# Design review: an antibody Fv against a YpoC-like domain

The site on the YpoC-like domain-containing protein of Bacillus benzoevorans posed a mixed chemical problem. Its helices and an adjoining loop placed acidic and basic side chains among aromatic and aliphatic ones, so a binder had to cover nonpolar surface without burying charges unpaired.

Target sequence: MMKEQRITFFLDEWEKVKDELHGRFSKREQNDVPELMKKGIALFYEMIFWCNKGSVEFSREELEQLDLKPINAVERLSFITSRPSNYHSYVQLTELFIELEKIFSKEQIMKKASKP

Starting Fv: VH: DVQLQESGPSLVKPSQTLSLTCSVTGDSVEAFKWSWIRKFPGNRLEYMGYVFLLGVTSYNPSLKSRISITRDTSKNQYYLDLNSVTTEDTATYYCANLYRGYWGQGTLVTVSA VL: DIVLTQSPATLSVTPGNSVSLSCRASQSERAVYHWYQQKSHESPRLLIKFANQLASGIPSRFSGSGSGTDFTLSINSVETEDFGMYFCQQESLSTYTFGGGTKLEIK

In silico complex, binder last:
């Protein structure tokens, strides 16, 4: 219950950041893109740890050990973090959020089916 | 075992910059949101802002033009700079990790000519 | 941008009685809410997280409830160590906001 409410919060905050990033790339205005991408990356880290542990942690070793994560998340986040102004990084970050939401939703359905 | 300790001047003159340091032991400032909060005379709390992963910051809109929060991960410290202070900035300043419930002891900063 | 209004501003209670403290948000936004206690000469202490989860080490006489714009902190059978300030706090990614506080004092 509380994890689901918090995940919705992260997704709503990501939508705001994503909309700003879309506007910047559409207008070819690169000024704020690195800072907006850093906000999006930080938000993704918060969300993925909440999906798995209900807390915010930062460590590469901890990320690799998480059960609920997109395929190749460690490598993809490393790429995105090293190239925050790149349009491909923005696309990858968007895909990571979509994938993680799907993974979390599937896990919640499976938990409910196995409890009774 | 997580401890936070504020340090900095107790007296600052109007129009100067208030600069505080939070020293953290027992946890890393690279993870979590590390915040500054202040308590005014009369017991009102005001959230000032945080620094987080990748140096990402978020600031109270009322302070956005004057505030800067930064960190030094090698020293495991994070910092508050508040520009152009007035007597209305007189308060007890706390550093905190709100998710974990860790707070420093607080430091009173008086802004006076 | 949520404004949190706490009521009453001061609440006088005899130890052993139960009380409820109110926090009202100015907007029905999807934010999360926490409750803090601050006694004289101490730093704030987290009591309730996510509106209704008791924080670690907090006595079970404390509880939280509410949703939308209305949140309540309840203290069942107030003890002498419970007197002090109580703050609600809204959390979103971009900002955090504290309510004005309720002072709980001995009657």
């Amino acid at each position: 219950m509380m994890k689901e409410q918090r995940i919705t919060f992260f997704l709503d905050e990501w939508e705001k950041v994503k909309d700003e990033l879309h506007g910047r790339f559409s207008k070819r205005e690169q000024n704020d893109v690195p800072e907006l991408m850093k906000k999006g990356i930080a938000l993704f880290y918060e969300m993925i740890f909440w999906c798995n542990k209900g807390s915010v942690e930062f460590s590469r070793e901890e990320l690799e050990q998480l059960d609920l994560k997109p395929i190749n998340a460690v490598e993809r986040l490393s790429f995105i973090t090293s190239r925050p102004s790149n349009y491909h990084s923005y696309v990858q970050l968007t895909e990571l959020f979509i994938e993680l939401e799907k993974i979390f939703s599937k896990e919640q359905i499976m938990k409910k089916a196995s409890k009774p | 075992d997580v401890q936070l300790q504020e340090s900095g001047p107790s007296l600052v003159k109007p129009s100067q910059t208030l600069s505080l340091t939070c020293s953290v032991t027992g946890d890393s400032v690279e993870a979590f949101k590390w915040s500054w909060i202040r308590k005014f005379p009369g017991n009102r709390l005001e959230y000032m802002g945080y620094v987080f992963l990748l140096g990402v910051t978020s600031y109270n809109p009322s302070l956005k033009s004057r505030i800067s929060i930064t960190r030094d991960t090698s020293k495991n410290q994070y910092y508050l700079d508040l520009n152009s202070v007035t007597t209305e900035d007189t308060a007890t300043y706390y550093c905190a990790n709100l998710y974990r419930g860790y707070w420093g002891q607080g430091t009173l900063v008086t802004v006076s000519a | 941008d949520i404004v949190l209004t706490q009521s009453p501003a001061t609440l006088s209670v005899t130890p052993g009685n139960s009380v409820s403290l109110s926090c009202r948000a100015s907007q029905s936004e999807r934010a999360v809410y926490h409750w803090y206690q601050q006694k004289s000469h101490e730093s704030p202490r987290l009591l309730i997280k996510f509106a209704n989860q008791l924080a670690s080490g907090i006595p079970s006489r404390f509880s939280g409830s509410g949703s939308g714009t209305d949140f309540t902190l309840s203290i069942n059978s107030v003890e002498t160590e419970d007197f002090g300030m109580y703050f609600c706090q809204q959390e979103s990614l971009s900002t955090y906001t504290f309510g004005g506080g309720t002072k709980l004092e001995i009657k």

All structures and binding effects described here came from computation, and none was measured. Binder residues are marked HC (heavy chain) or LC (light chain), and unmarked residues belong to the target. Numbering is sequential along each chain. Each step mutated the incumbent, the best design up to that point.

## Step 1. HC 52 and LC 30

HC p.Phe52Asn/LC p.Arg30Thr replaced a CDR-H2 ring lying against Ala42 and Glu46, and a CDR-L1 arginine salt-bridged to Asp12. The predicted effect on affinity was severely detrimental, and the starting design stayed. No reliable pose emerged. Losing the ring's packing, the charge pair or both could have been responsible.

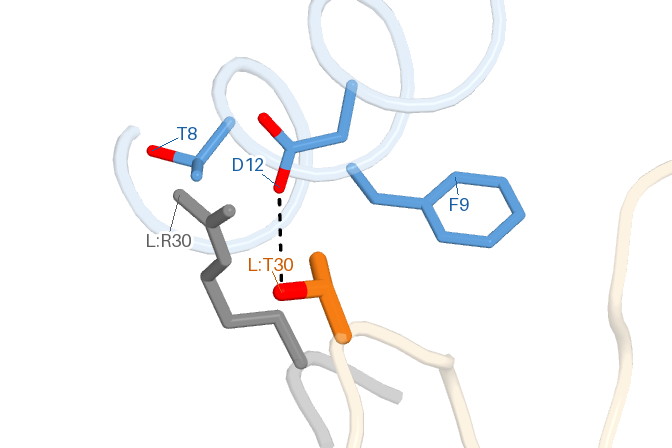
LC p.Arg30Thr near Thr8, Phe9 and Asp12, with the old side chain gray, the new one orange and target residues blue. In every panel, a dashed line is a polar contact in that particular model; the description keeps to bonds found in a majority of the models.

## Step 2. HC 53

HC p.Leu53Phe enlarged a CDR-H2 leucine that touched Ala42, Tyr45 and Phe58. The prediction flagged it as probably indistinguishable from the incumbent, and it was not kept. The ring packed only against Tyr45, so its extra surface may have merely offset the lost contacts.

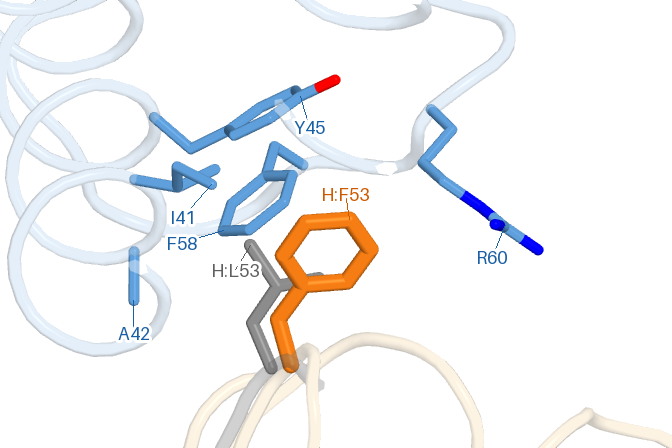
HC p.Leu53Phe among Ile41, Ala42, Tyr45, Phe58 and Arg60.

## Step 3. HC 53 and 56

HC p.Leu53Phe/HC p.Val56Thr repeated that mutation and added a hydroxyl where a CDR-H2 valine rested on Lys38, Lys39 and Ala42. In brief, predicted binding was far worse, and the pair was dropped. The complex could not be modelled confidently. Since the phenylalanine alone had been tolerated, suspicion fell on the threonine, alone or in combination: a hydroxyl would poorly suit alanine and the hydrocarbon stems of lysines.

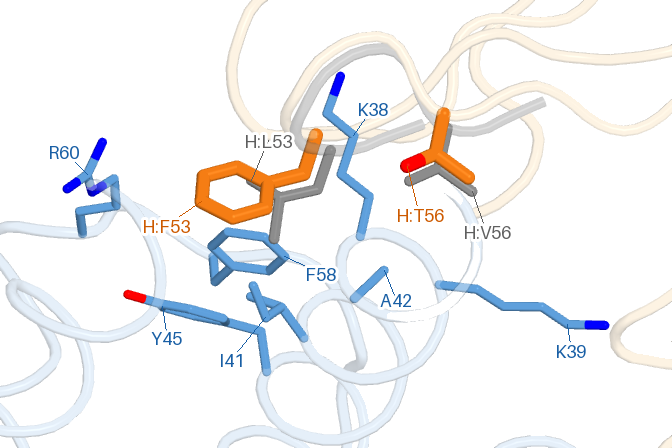
HC p.Leu53Phe/HC p.Val56Thr with Lys38, Lys39, Ala42, Tyr45 and Phe58.

## Step 4. LC 92

LC p.Ser92Glu put an acid at a CDR-L3 position with no consistent target contact. Following this mutation, the Fv was expected to bind about as tightly as the incumbent, which stayed. The glutamate only grazed Arg6, apparently too little to matter, although HC Lys33 no longer sat near that arginine's like charge.

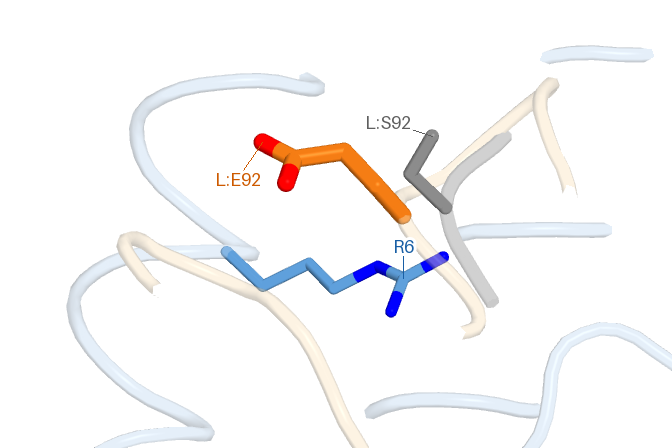
LC p.Ser92Glu beside Arg6, with the old binder overlaid on the new pose.

## Step 5. HC 30, HC 54 and LC 93

HC p.Glu30Lys/HC p.Leu54Tyr/LC p.Leu93Glu changed a CDR-H1 glutamate without a steady partner, a CDR-H2 leucine on Lys38 and Ile41, and a CDR-L3 leucine on Phe9, Glu13 and Leu43. Computed affinity went sharply down, and the set was discarded without a dependable pose. An acid near Glu13 or a crowded tyrosine were plausible causes, but the mutations could not be separated.

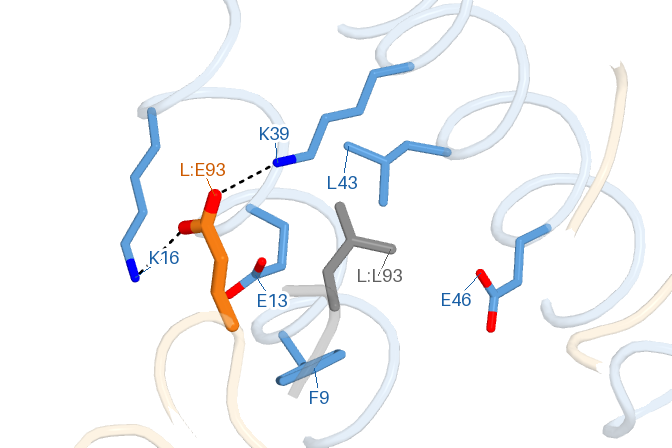
LC p.Leu93Glu with Phe9, Glu13, Lys16, Lys39, Leu43 and Glu46.

## Step 6. LC 30 and 32

LC p.Arg30Tyr/LC p.Val32Leu altered CDR-L1, where the arginine paired with Asp12 and the valine scarcely reached Arg6. When evaluated, the pair helped predicted binding, and this design became the incumbent.

The tyrosine lay against Gln5, and the longer leucine reached Arg6 and Trp50. HC Tyr99 gained contact with target Val56, while LC Phe50 left Trp50 and LC Leu93 left Glu13. The added packing seemingly outweighed the lost salt bridge, though neither mutation could be credited alone.

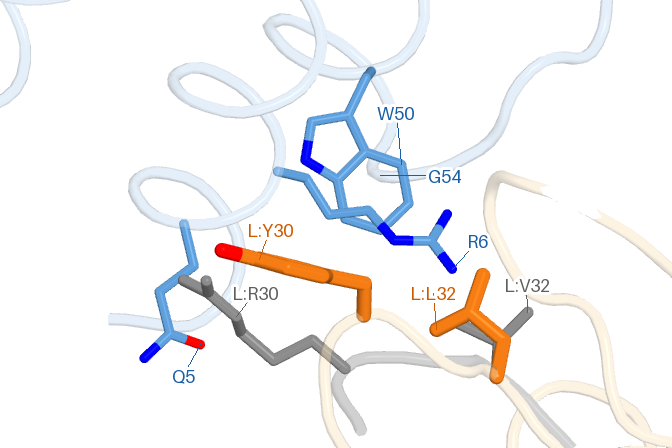
LC p.Arg30Tyr/LC p.Val32Leu with Gln5, Arg6, Trp50 and Gly54, the old binder overlaid on the new pose.

## Step 7. HC 54, LC 30 and LC 92

HC p.Leu54Tyr/LC p.Tyr30Ser/LC p.Ser92Trp exchanged the leucine on Lys38 and Ile41, the new tyrosine on Gln5, and a serine at the fringe of Arg6. The modelled effect on affinity was strongly detrimental, so the incumbent stood. No trustworthy structure was available to explain it. HC Tyr54 had now appeared in two large losses, which made it suspect without isolating it.

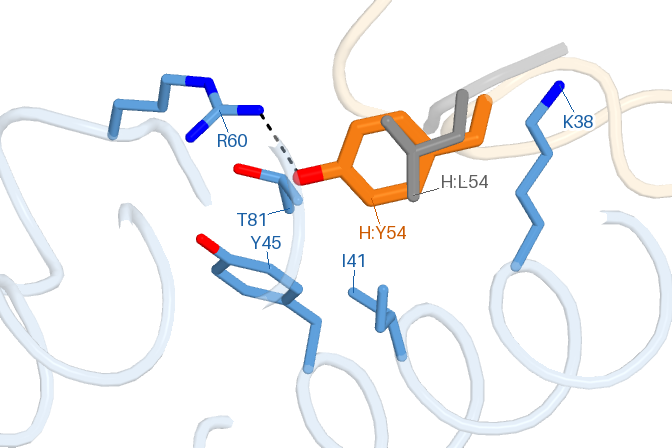
HC p.Leu54Tyr near Lys38, Ile41, Tyr45, Arg60 and Thr81.

## Step 8. LC 93

LC p.Leu93Gly removed a CDR-L3 side chain that by then contacted Arg6, Phe9 and Phe10. The prediction flagged it as probably tighter than the incumbent, and it was carried forward.

The glycine made a backbone hydrogen bond to Arg6, LC Tyr30 gained a hydrogen bond to Asp12, and LC Phe50 returned to Trp50. Less bulk and a freer backbone probably let the light chain settle better, suggesting that the leucine had been an obstacle despite its contacts.

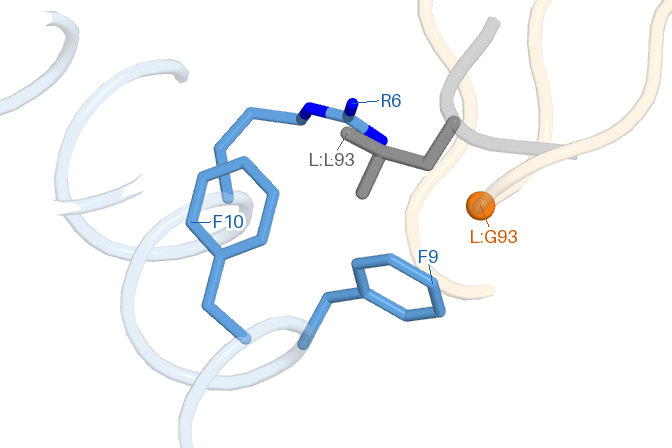
LC p.Leu93Gly beside Arg6, Phe9 and Phe10.

## Step 9. HC 31, HC 32 and LC 91

HC p.Ala31Asn/HC p.Phe32Gly/LC p.Glu91Asp changed a CDR-H1 alanine that brushed Phe58, its neighbour on Glu57 and Phe58, and the CDR-L3 acid paired with Arg6. In a word, predicted binding was better, and all three mutations entered the incumbent.

The asparagine packed against Phe58 and Ser59 and hydrogen-bonded to the Arg60 backbone, while the glycine hardly met Phe58. The shorter acid kept its salt bridge. It and LC Tyr30 gained backbone hydrogen bonds to Arg6, as LC Gly93 lost its own. Either the new hold on the target loop or the rearrangement around Arg6 could have supplied the gain.

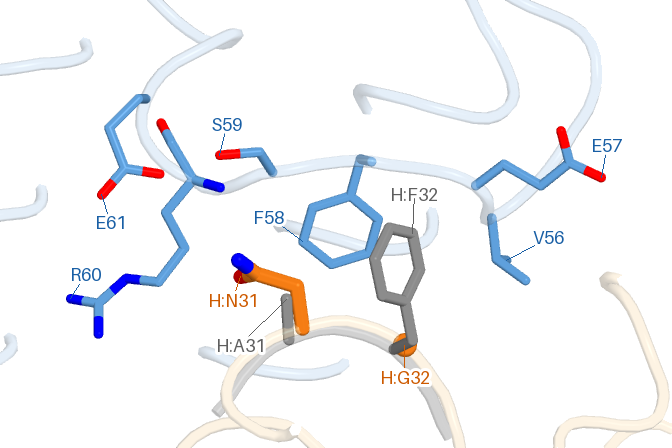
HC p.Ala31Asn/HC p.Phe32Gly along target residues Val56 to Glu61.

## Step 10. LC 31, 92 and 94

LC p.Ala31Pro/LC p.Ser92Gly/LC p.Ser94Lys varied residues in marginal contact with Met2 and Arg6, with Arg6 and Phe9, and with Phe9, respectively. Following these mutations, expected binding matched the incumbent's, and none was retained. The proline skimmed Gln5 and the glycine stayed marginal. The lysine packed against Phe9 and salt-bridged to Glu13, but repulsion from nearby Lys16 may have cancelled the benefit.

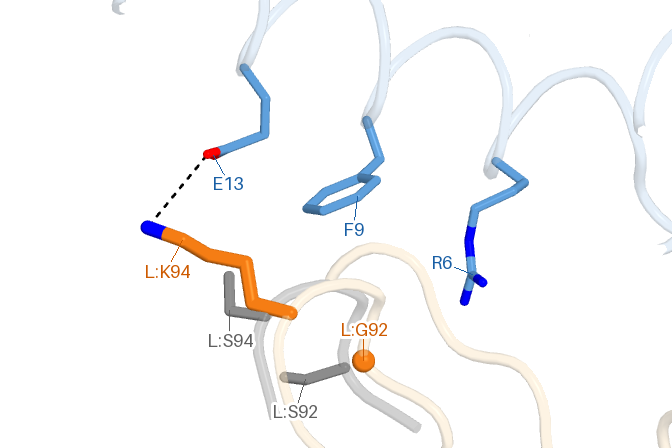
LC p.Ser94Lys/LC p.Ser92Gly with Arg6, Phe9 and Glu13.

## Step 11. HC 54 and LC 50

HC p.Leu54Glu/LC p.Phe50Ala charged the position on Lys38 and Ile41 and removed the CDR-L2 ring on Trp50. The affinity prediction fell steeply, and both were rejected. The glutamate kept Lys38 and paired with Arg60 but lost Ile41, while the alanine only brushed Met2. A new salt bridge apparently could not repay the nonpolar packing lost across both sites.

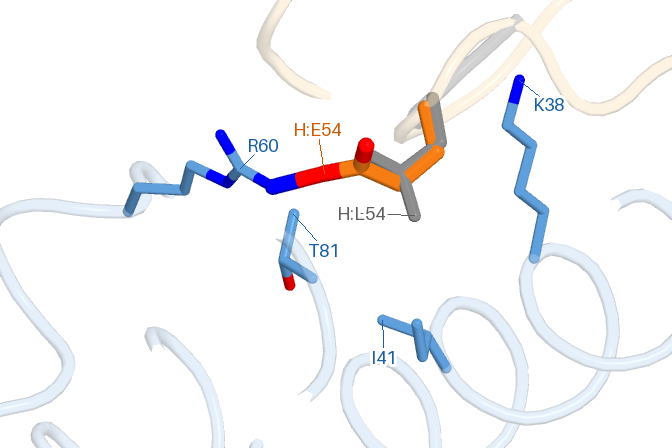
HC p.Leu54Glu among Lys38, Ile41, Arg60 and Thr81.

## Step 12. HC 32 and LC 29

HC p.Gly32Phe/LC p.Glu29Lys restored the ring where glycine grazed Phe58 and reversed a CDR-L1 charge lacking a steady partner. On evaluation, the pair neither helped nor hurt predicted binding and was left out. The ring regained Glu57 and Phe58, but HC Tyr99 and HC Arg100 lost Glu57, suggesting an even trade. The lysine found no partner.

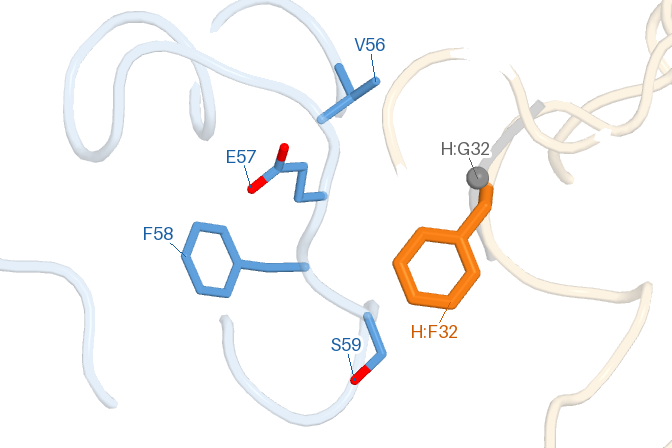
HC p.Gly32Phe against target Val56, Glu57, Phe58 and Ser59.

## Step 13. LC 31

LC p.Ala31Gly deleted a CDR-L1 methyl group at the edge of Met2 and Arg6. No effect on affinity was expected, and the alanine stayed. The glycine made no lasting contact, and Phe58 exchanged HC Asn31 for HC Leu53 as a partner. The methyl group seemed to contribute little.

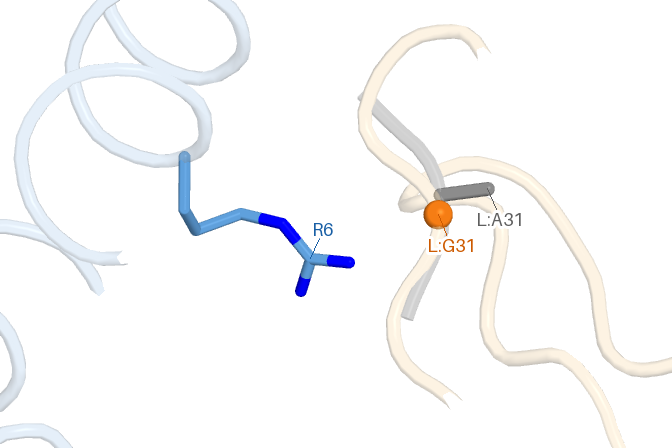
LC p.Ala31Gly near Arg6.

## Step 14. HC 99, LC 53 and LC 94

HC p.Tyr99Leu/LC p.Gln53Trp/LC p.Ser94Leu replaced the CDR-H3 tyrosine on target Val56 and Glu57, a CDR-L2 glutamine skimming Lys3, and the serine near Phe9. The prediction flagged the set as probably looser than the incumbent, which remained.

HC Leu99 held only target Val56, the tryptophan found no stable contact, and HC Asn31 lost Phe58. These losses may have outweighed the new packing of LC Leu94 on Phe9 and Glu13 and of LC Tyr30 on Gln5.

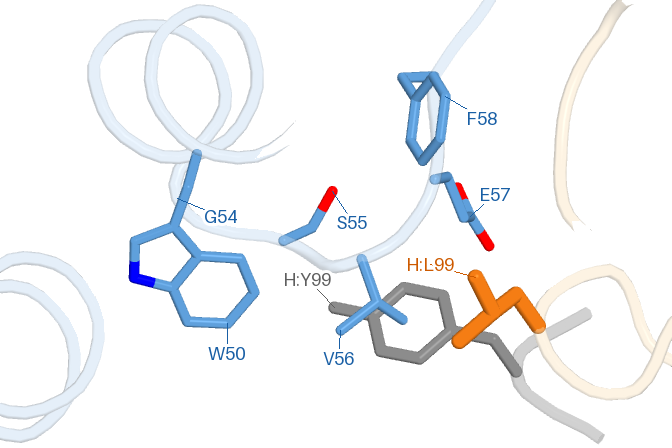
HC p.Tyr99Leu with target Trp50 and Gly54 to Phe58.

## Step 15. LC 53 and 91

LC p.Gln53Tyr/LC p.Asp91Gln changed the glutamine near Lys3 and neutralized the acid holding Arg6 by a salt bridge and a backbone hydrogen bond. Summed up, modelled binding was much worse, and neither was kept.

The tyrosine made no steady contact, and the new glutamine scarcely reached Arg6. That arginine also lost its bond to LC Tyr30 and lay close to HC Lys33. An unpaired positive charge beside another was the likeliest explanation.

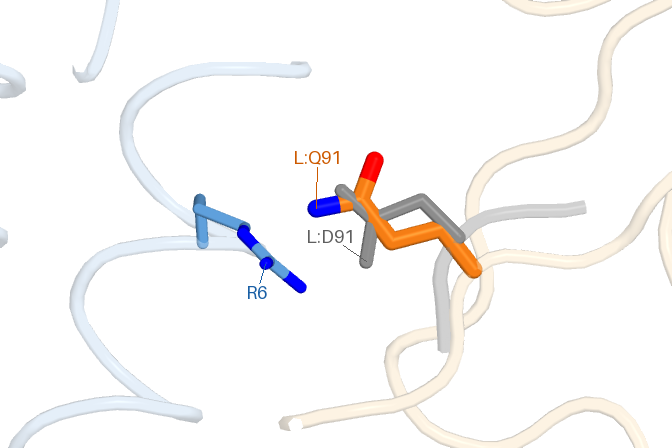
LC p.Asp91Gln beside Arg6.

## Step 16. LC 29

LC p.Glu29Lys reversed, on its own, the CDR-L1 charge with no regular target contact. After this mutation, the Fv was predicted to bind about as tightly as the incumbent, which was retained. The lysine also stayed clear of the target. HC Val56 lost Lys39 and HC Tyr99 lost Glu57, at no evident cost.

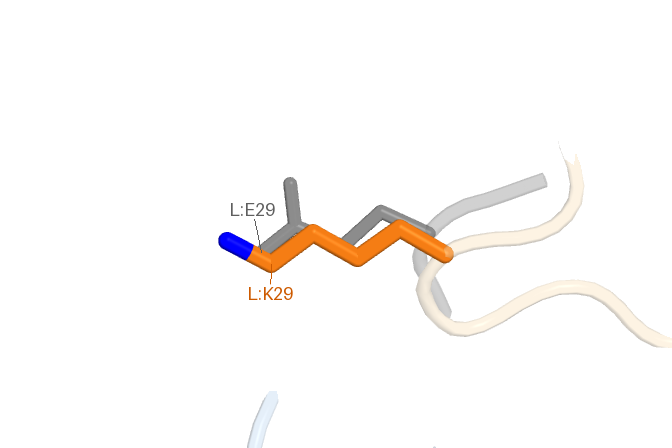
LC p.Glu29Lys, with no target residue near enough to draw.

## Step 17. HC 53, LC 50 and LC 91

HC p.Leu53Met/LC p.Phe50Leu/LC p.Asp91Asn replaced the leucine on Ala42, Tyr45 and Arg60, the ring on Trp50, and the acid on Arg6. Computed affinity dropped a long way, and the set was rejected.

The methionine traded Arg60 for Phe58, and LC Leu50 lost hold of the target. The asparagine only grazed Arg6, which again lost its bond to LC Tyr30. Because asparagine is close to aspartate in size, this pointed to charge, although the missing ring could also have mattered.

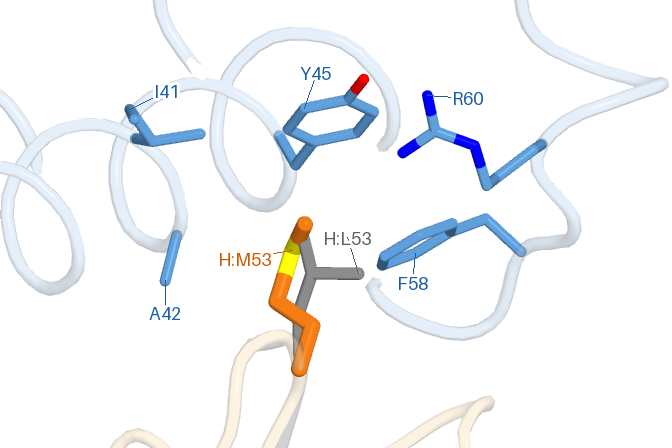
HC p.Leu53Met among Ile41, Ala42, Tyr45, Phe58 and Arg60.

## The resulting design

The best design was the incumbent from step 9, carrying HC p.Ala31Asn/HC p.Phe32Gly and LC p.Arg30Tyr/LC p.Val32Leu/LC p.Glu91Asp/LC p.Leu93Gly. Its interface was modelled with confidence, and its predicted binding was far better than that of the starting Fv.

Final sequence: VH: DVQLQESGPSLVKPSQTLSLTCSVTGDSVENGKWSWIRKFPGNRLEYMGYVFLLGVTSYNPSLKSRISITRDTSKNQYYLDLNSVTTEDTATYYCANLYRGYWGQGTLVTVSA VL: DIVLTQSPATLSVTPGNSVSLSCRASQSEYALYHWYQQKSHESPRLLIKFANQLASGIPSRFSGSGSGTDFTLSINSVETEDFGMYFCQQDSGSTYTFGGGTKLEIK

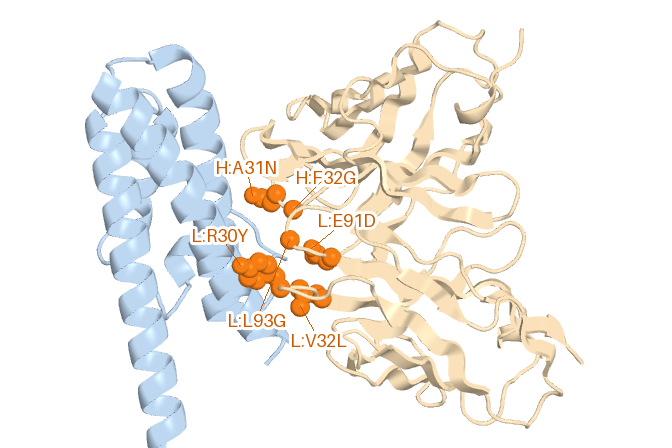
The whole final complex, with the target pale blue, the binder pale orange and side chains that differ from the start as orange spheres.

## What this target wants

The predictions favored a binder organized around Arg6. An acid at LC 91 paired with its charge, LC Leu32 packed against it and against Met2 and Trp50, and glycine at LC 93 appeared to leave useful room. LC Tyr30 hydrogen-bonded to Arg6 and Asp12 while covering Thr8 and Phe9, and the LC Phe50 ring rested on Trp50.

On the heavy chain, they favored a nonpolar CDR-H2 along the target helix from Lys38 to Glu46: HC Phe52, leucine or phenylalanine at HC 53, HC Leu54 and HC Val56, with HC Lys33 pairing with Glu46. HC Asn31, HC Tyr99 and HC Arg100 held the stretch from target Val56 to Arg60. HC 32 and LC 29, 31, 92 and 94 tolerated some changes without predicted gain.

The predictions argued against neutralizing LC 91, making the CDR-H2 contacts polar, or removing the rings at HC 52, HC 99 and LC 50, although each warning rested on combined mutations. They also gave no support to trading nonpolar packing at HC 54 and LC 50 for an extra salt bridge.